Mutating a minibinder against a DUF5329 domain-containing protein

The surface covered by this binder combined the side of a helix, neighbouring strands and a loop carrying an exposed phenylalanine. It belonged to a DUF5329 domain-containing protein from Pseudomonadota, and the binder was a helical miniprotein of 84 residues.

Target: MTVTRFIAALGMSMSMLMLKPLHLQGADSTEHEVRLLIDAIAASRCNFNRNGRQHTAEEAAAHLELKYARAGRHIDSADEFITQLASSSSFTGRPYLMSCEGDTLPAGEWMIDALEQIRAHTQSLDQSTVSG

Starting binder: SRPLTPEQERLMARLAELMYTPDFARYMHENRKEIARLRAAGDVQGLLNVVDAFFESQGVSAPLDDEEVKGRILDVPDIVYRPQ

A model of the two together, with the target as the first chain:
Amino acid sequence: MTVTRFIAALGMSMSMLMLKPLHLQGADSTEHEVRLLIDAIAASRCNFNRNGRQHTAEEAAAHLELKYARAGRHIDSADEFITQLASSSSFTGRPYLMSCEGDTLPAGEWMIDALEQIRAHTQSLDQSTVSG
Amino acid sequence: SRPLTPEQERLMARLAELMYTPDFARYMHENRKEIARLRAAGDVQGLLNVVDAFFESQGVSAPLDDEEVKGRILDVPDIVYRPQ
Repeated sequence: MTVTRFIAALGMSMSMLMLKPLHLQGADSTEHEVRLLIDAIAASRCNFNRNGRQHTAEEAAAHLELKYARAGRHIDSADEFITQLASSSSFTGRPYLMSCEGDTLPAGEWMIDALEQIRAHTQSLDQSTVSG
Repeated sequence: SRPLTPEQERLMARLAELMYTPDFARYMHENRKEIARLRAAGDVQGLLNVVDAFFESQGVSAPLDDEEVKGRILDVPDIVYRPQ
């Protein structure tokens, strides 16, 4: 509470553009959200099915890191990462599936929900800094 | 998934590099109608055969009788995103 209000007041009084604007804008925002999505997959303990083959959550996270490393410079948002790279095989067109404790769903749907939660959490932190 | 030998891992790396070349992108575009038909039919072996024809044209032989090799080819992050 108190620290949050202190941070908000500091940012306004210090001309916040001078403090962090370049390092936290644009590409950092997309990269950060993609990192959080991949971390969420690694921590999910769900299995991934790609083209009929099962993979662990850690293997799936590593594979998505490679997709982002290869094609991420063409991605302008975490939403595009999900829809363009992470949801289906570009080779076969088959959707990737996640299986979590017996429940199976398209990986793209799981990731859209995860991204919404990530963004809601970030928004909650921002509102906490302005709640004064 | 079954471990590959160091020689097979080097082969898989070379195949993946070939799939990221402009020549491969052009080849896939030239064959796009056949590829679309194979995708719609769910014919994964047919898709692998199309890609293997490119590898053969580059002088590289993929052992497509090996299920682990086939799975690794399908897993190559083969998107070269070029929106323009």

The target's loop ran through Ser90, Phe91 and Thr92, its strands supplied Arg50, Arg53 and His55, and its helix presented His63, Leu66, Lys67 and Arg70. All structures and changes in binding described here were predicted, not measured. Each candidate was compared with the parent, the best design up to that point.

The first candidate was Asp75→Glu, in the binder's fourth helix. The aspartate formed a salt bridge with target Arg50, a hydrogen bond with His55 and, through its backbone, another with His63. The mutation was predicted to weaken binding. Glutamate kept Arg50 and His55 but lost His63, and binder Arg39 lost its bond to the target's Phe91 backbone. The longer side chain may have nudged the partners out of register.

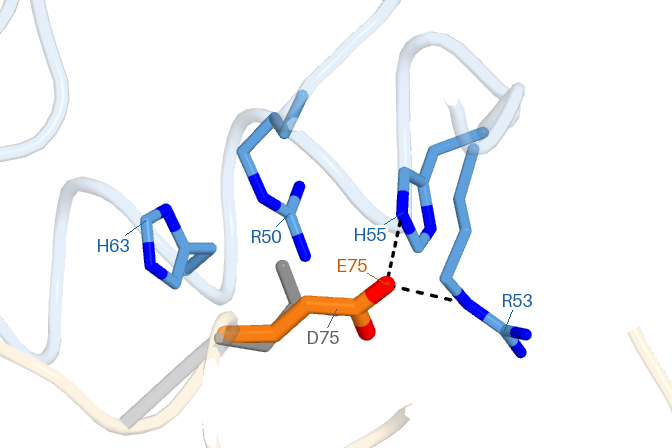
Asp75→Glu beside target Arg50, Arg53, His55 and His63, with the old side chain gray, the new one orange and target residues blue. The close-ups each come from a single predicted structure, whose polar contacts are dashed; the text follows the consensus of the predictions, so the two can differ.

Val51→Trp enlarged a residue in the binder's third helix that rested against target Phe91. This candidate ranked worse. Tryptophan still met Phe91 but found no new partner, so its bulk was probably awkward to accommodate.

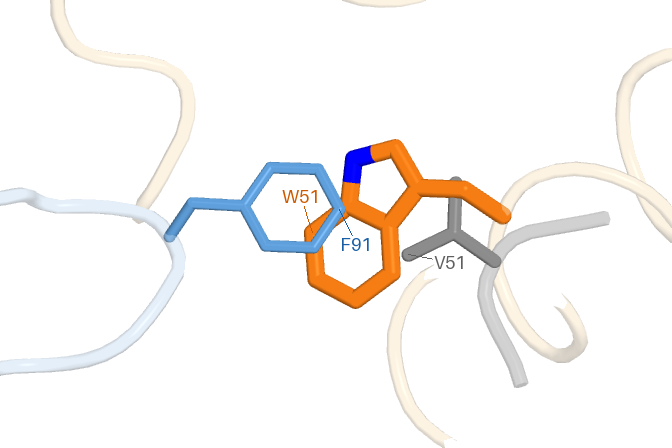
Val51→Trp beside target Phe91.

Pro83→Tyr changed the binder's tail, where the proline had no consistent contact with the target. By the model, it was less likely to bind. Tyrosine reached target Ala71, and binder Asp78 gained a hydrogen bond to Ser89, but binder Asp75 lost His63 and Pro77 left Lys67. The new contacts apparently did not repay those given up.

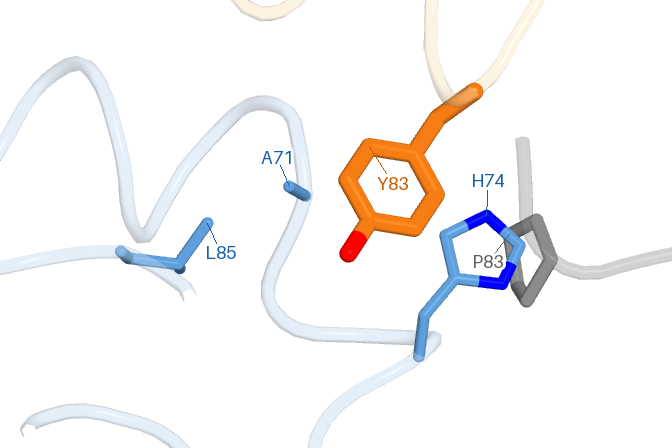
Pro83→Tyr near target Ala71, His74 and Leu85, with the old binder laid onto the new pose.

Leu47→Trp replaced a third-helix leucine that lay against target Phe91 and Thr92. The predicted loss was large. The model could no longer place the binder reliably, perhaps because the broad indole ring did not fit beside the target loop.

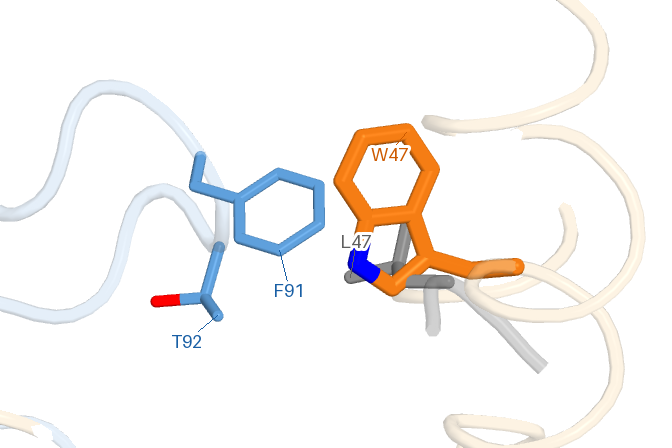
Leu47→Trp beside target Phe91 and Thr92, with the variant laid onto the parent's pose.

Tyr81→Thr altered another tail residue that lacked a regular partner on the target. The ranking was essentially unchanged, and the parent stayed. Threonine grazed target Ala71 while binder Val44 settled against Thr92. The aromatic ring seemed to contribute little in this parent.

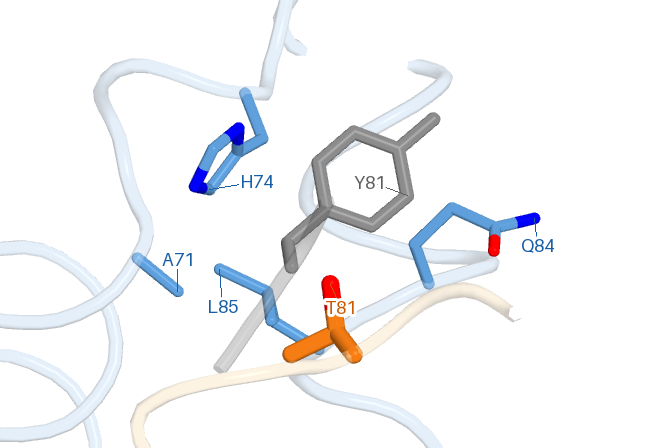
Tyr81→Thr near target Ala71, His74, Gln84 and Leu85.

Gly71→Ser added a side chain where the binder's fourth helix only brushed target Arg53. It was inferior by the score. Serine made fuller contact with Arg53, and binder Asp78 came against Ser90, so the contacts did not explain the decline.

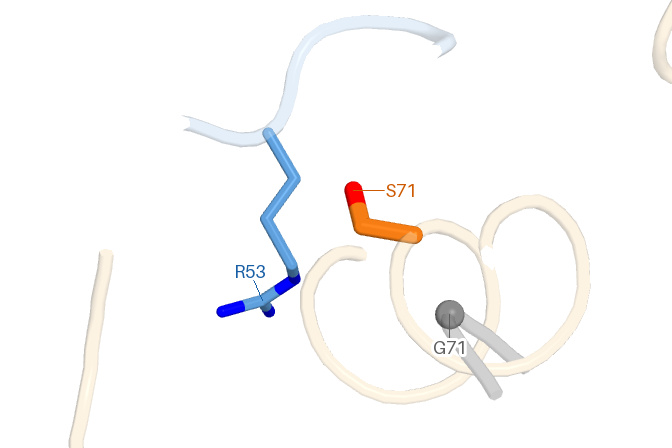
Gly71→Ser beside target Arg53.

Leu74→Glu put a charge in place of a fourth-helix leucine that touched target Asn51 and Phe91. Binding was predicted to weaken sharply. No dependable arrangement of the complex emerged. Burying a carboxylate against a phenyl ring would mean giving up water for little return, a plausible cause.

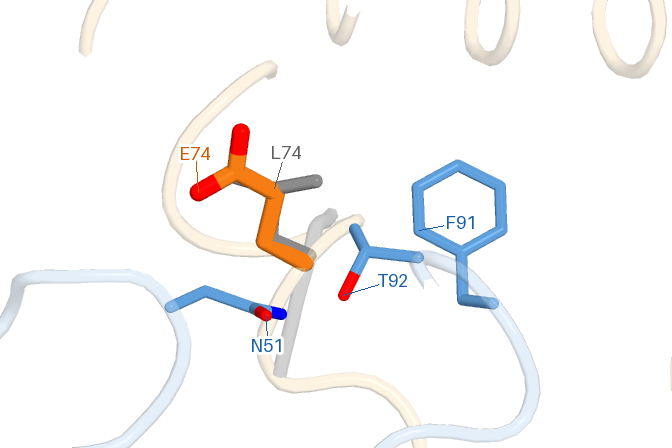
Leu74→Glu among target Asn51, Phe91 and Thr92.

Val51→Tyr tried a different aromatic in place of the binder's valine beside target Phe91. This one ranked far worse, and its position on the target became uncertain. Together with the tryptophan result, that suggested a space better suited to a compact side chain than to a ring.

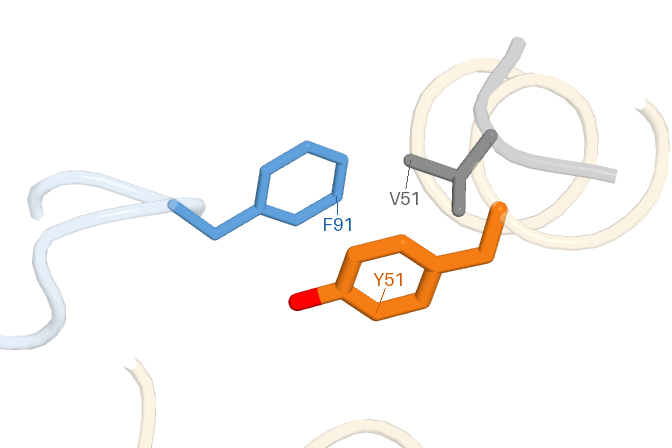
Val51→Tyr beside target Phe91.

Leu47→Ala trimmed the binder's leucine at target Phe91 and Thr92 to a methyl group. The model judged it much less likely to bind and found no convincing placement. Lost packing may have contributed in this parent, though without a reliable structure the cause remained open.

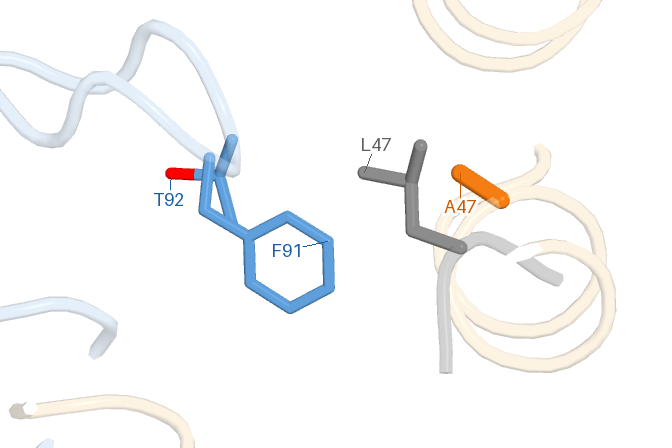
Leu47→Ala beside target Phe91 and Thr92, with the variant laid onto the parent's pose.

Leu74→Tyr brought a ring to the binder position that met target Asn51 and Phe91. A large predicted loss followed, again without a trustworthy pose. Since both glutamate and tyrosine fared badly, the site probably depended on leucine's shape as well as its nonpolar character.

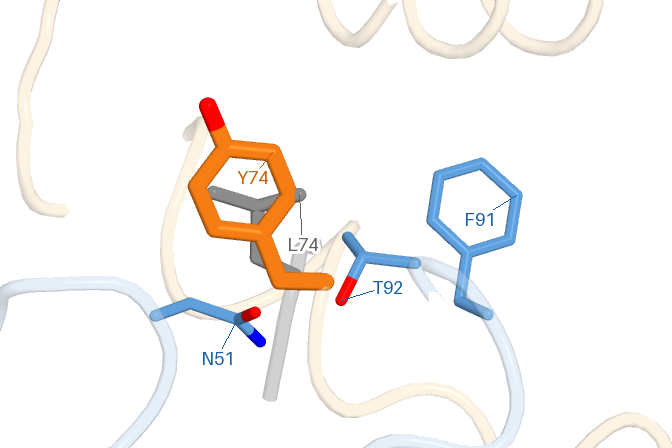
Leu74→Tyr among target Asn51, Phe91 and Thr92.

Tyr20→Lys changed a residue in the binder's first helix that leaned on target Arg70. It was predicted to strengthen binding and became the parent. Lysine made no lasting contact, but the binder shifted. Its Ile35 and Pro77 now met target Phe91, and its Asp78 hydrogen-bonded to His63, while Asp75 lost its backbone bond to His63 and Pro77 left Lys67. Giving up the tyrosine contact may have let the binder close more fully around Phe91.

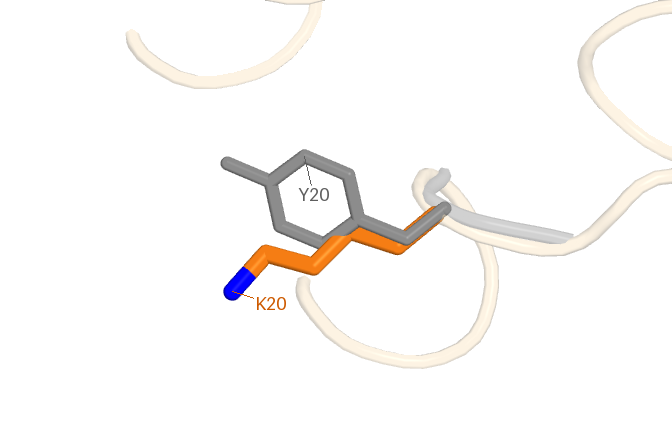
Tyr20→Lys, with the old binder laid onto the new pose and no target residue near enough to be drawn.

Ile35→Leu moved the branch point of a side chain in the binder's second helix that had just come against target Phe91. The candidate was superior by the score and was carried forward. Leucine only skimmed Phe91, and binder Arg39 exchanged packing on Phe91 for packing on Gly93. These small changes offered no clear explanation, although leucine's greater preference for helices may have helped.

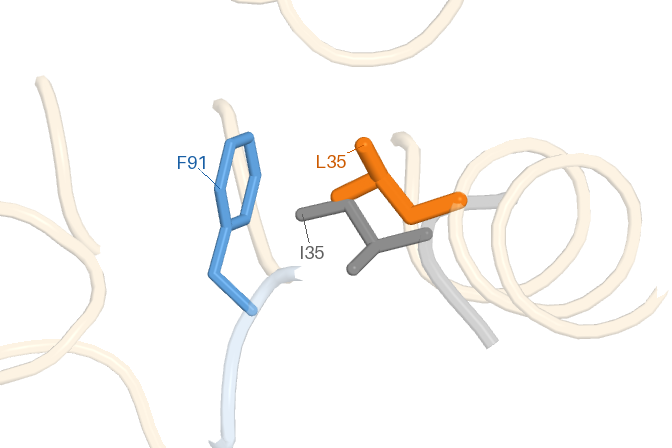
Ile35→Leu beside target Phe91.

Arg39→Met removed the charge from a second-helix residue that lay along target Thr92 and Gly93. It ranked far below the parent, and the model could not settle on a pose. Methionine is long and flexible too, but it cannot donate side-chain hydrogen bonds to the target's loop backbone as arginine had, which probably mattered.

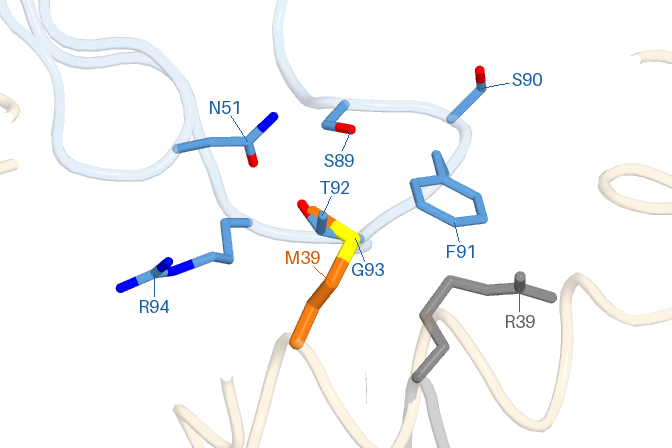
Arg39→Met beside the target loop from Ser89 to Arg94 and Asn51, with the variant laid onto the parent's pose.

Pro77→Leu replaced a proline in the binder's fourth helix, by then resting on target Phe91. The result was a predicted gain, and this became the new parent. Leucine kept Phe91, binder Val44 reached Thr92, and binder Asp75 regained its backbone bond to His63. Binder Asp78 bonded to target Asn51, giving up His63 and a bond to the Ser90 backbone. Leucine may have offered the ring a better nonpolar surface while restoring the backbone amide hydrogen that proline lacks.

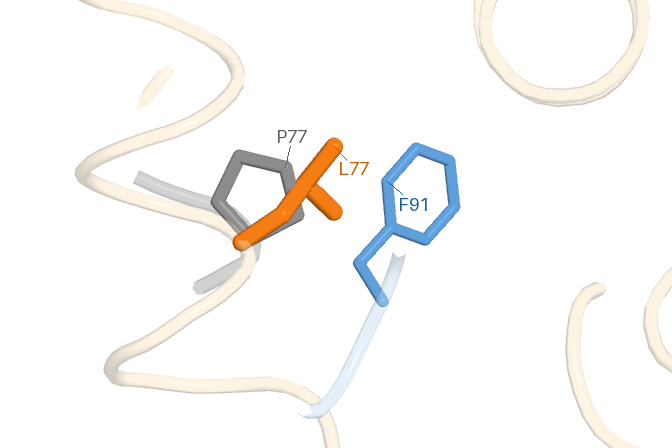
Pro77→Leu beside target Phe91.

Ile79→Ala shortened a fourth-helix side chain that spanned target His63, Leu66 and Lys67. The model rated it less likely to bind. Alanine reached only Leu66, and binder Asp78 lost its own backbone's hydrogen bond to Ser90. Isoleucine's bulk was probably needed to cover this face of the target helix.

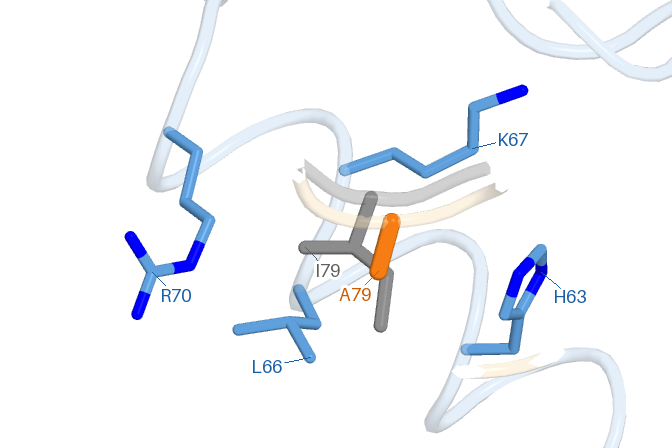
Ile79→Ala against target His63, Leu66, Lys67 and Arg70.

Leu47→Ser placed a small polar residue where the binder's leucine contacted target Phe91 and Thr92. It ranked about level with the parent, which was retained. Serine kept only Phe91, but binder Leu48 joined in against that ring and Asp78 bonded to its backbone. Binder Arg39 moved its hydrogen bond from the backbone of Phe91 to that of Ser90 and left Gly93. Neighbours apparently compensated. Alanine had been tried in an earlier parent, so the contrast could reflect either the hydroxyl or the mutations adopted since.

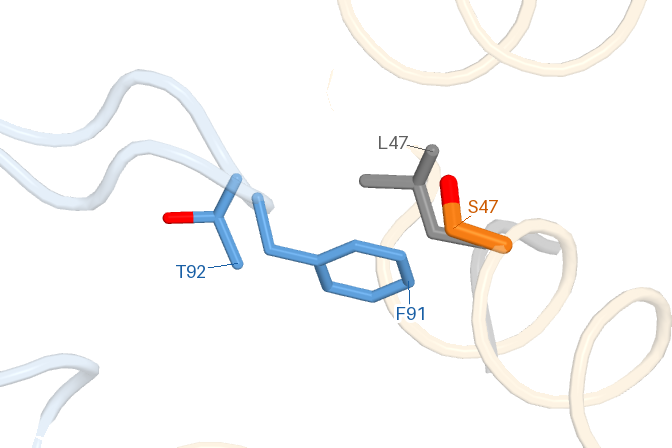
Leu47→Ser beside target Phe91 and Thr92.

The best design overall was Tyr20→Lys/Ile35→Leu/Pro77→Leu. It ranked far better than the starting binder, and its interface was predicted with confidence.

Final binder: SRPLTPEQERLMARLAELMKTPDFARYMHENRKELARLRAAGDVQGLLNVVDAFFESQGVSAPLDDEEVKGRILDVLDIVYRPQ

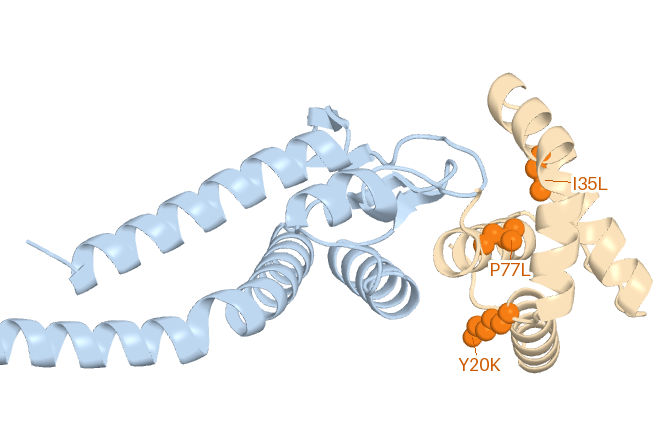
The final complex, with the target pale blue, the binder pale orange and the side chains that differ from the start shown as orange spheres.

The predictions favored a binder that surrounded target Phe91 with non-aromatic, nonpolar side chains, here Met28, Leu47, Val51, Leu74 and Leu77. They preferred valine at 51, leucine at 74 and leucine over proline at 77. Position 47 depended on context, tolerating serine in the improved design. Nearby, leucine outranked isoleucine at 35, and lysine outranked tyrosine at 20 despite making no regular contact.

Around that centre, the model favored binder Arg39 bonding to the target's loop backbone, the short acid Asp75 facing target Arg50, and the bulky Ile79 across the target helix. Binder Glu68 paired with target Arg53, and binder Asp78 bonded to Asn51, Ser89 and Tyr96, though neither was mutated. The changes to avoid, by these predictions, were the aromatic rings tried at binder positions 47, 51, 74 and 83, an acid at 74, alanine at 47 or 79, serine at 71, and the loss of arginine at 39.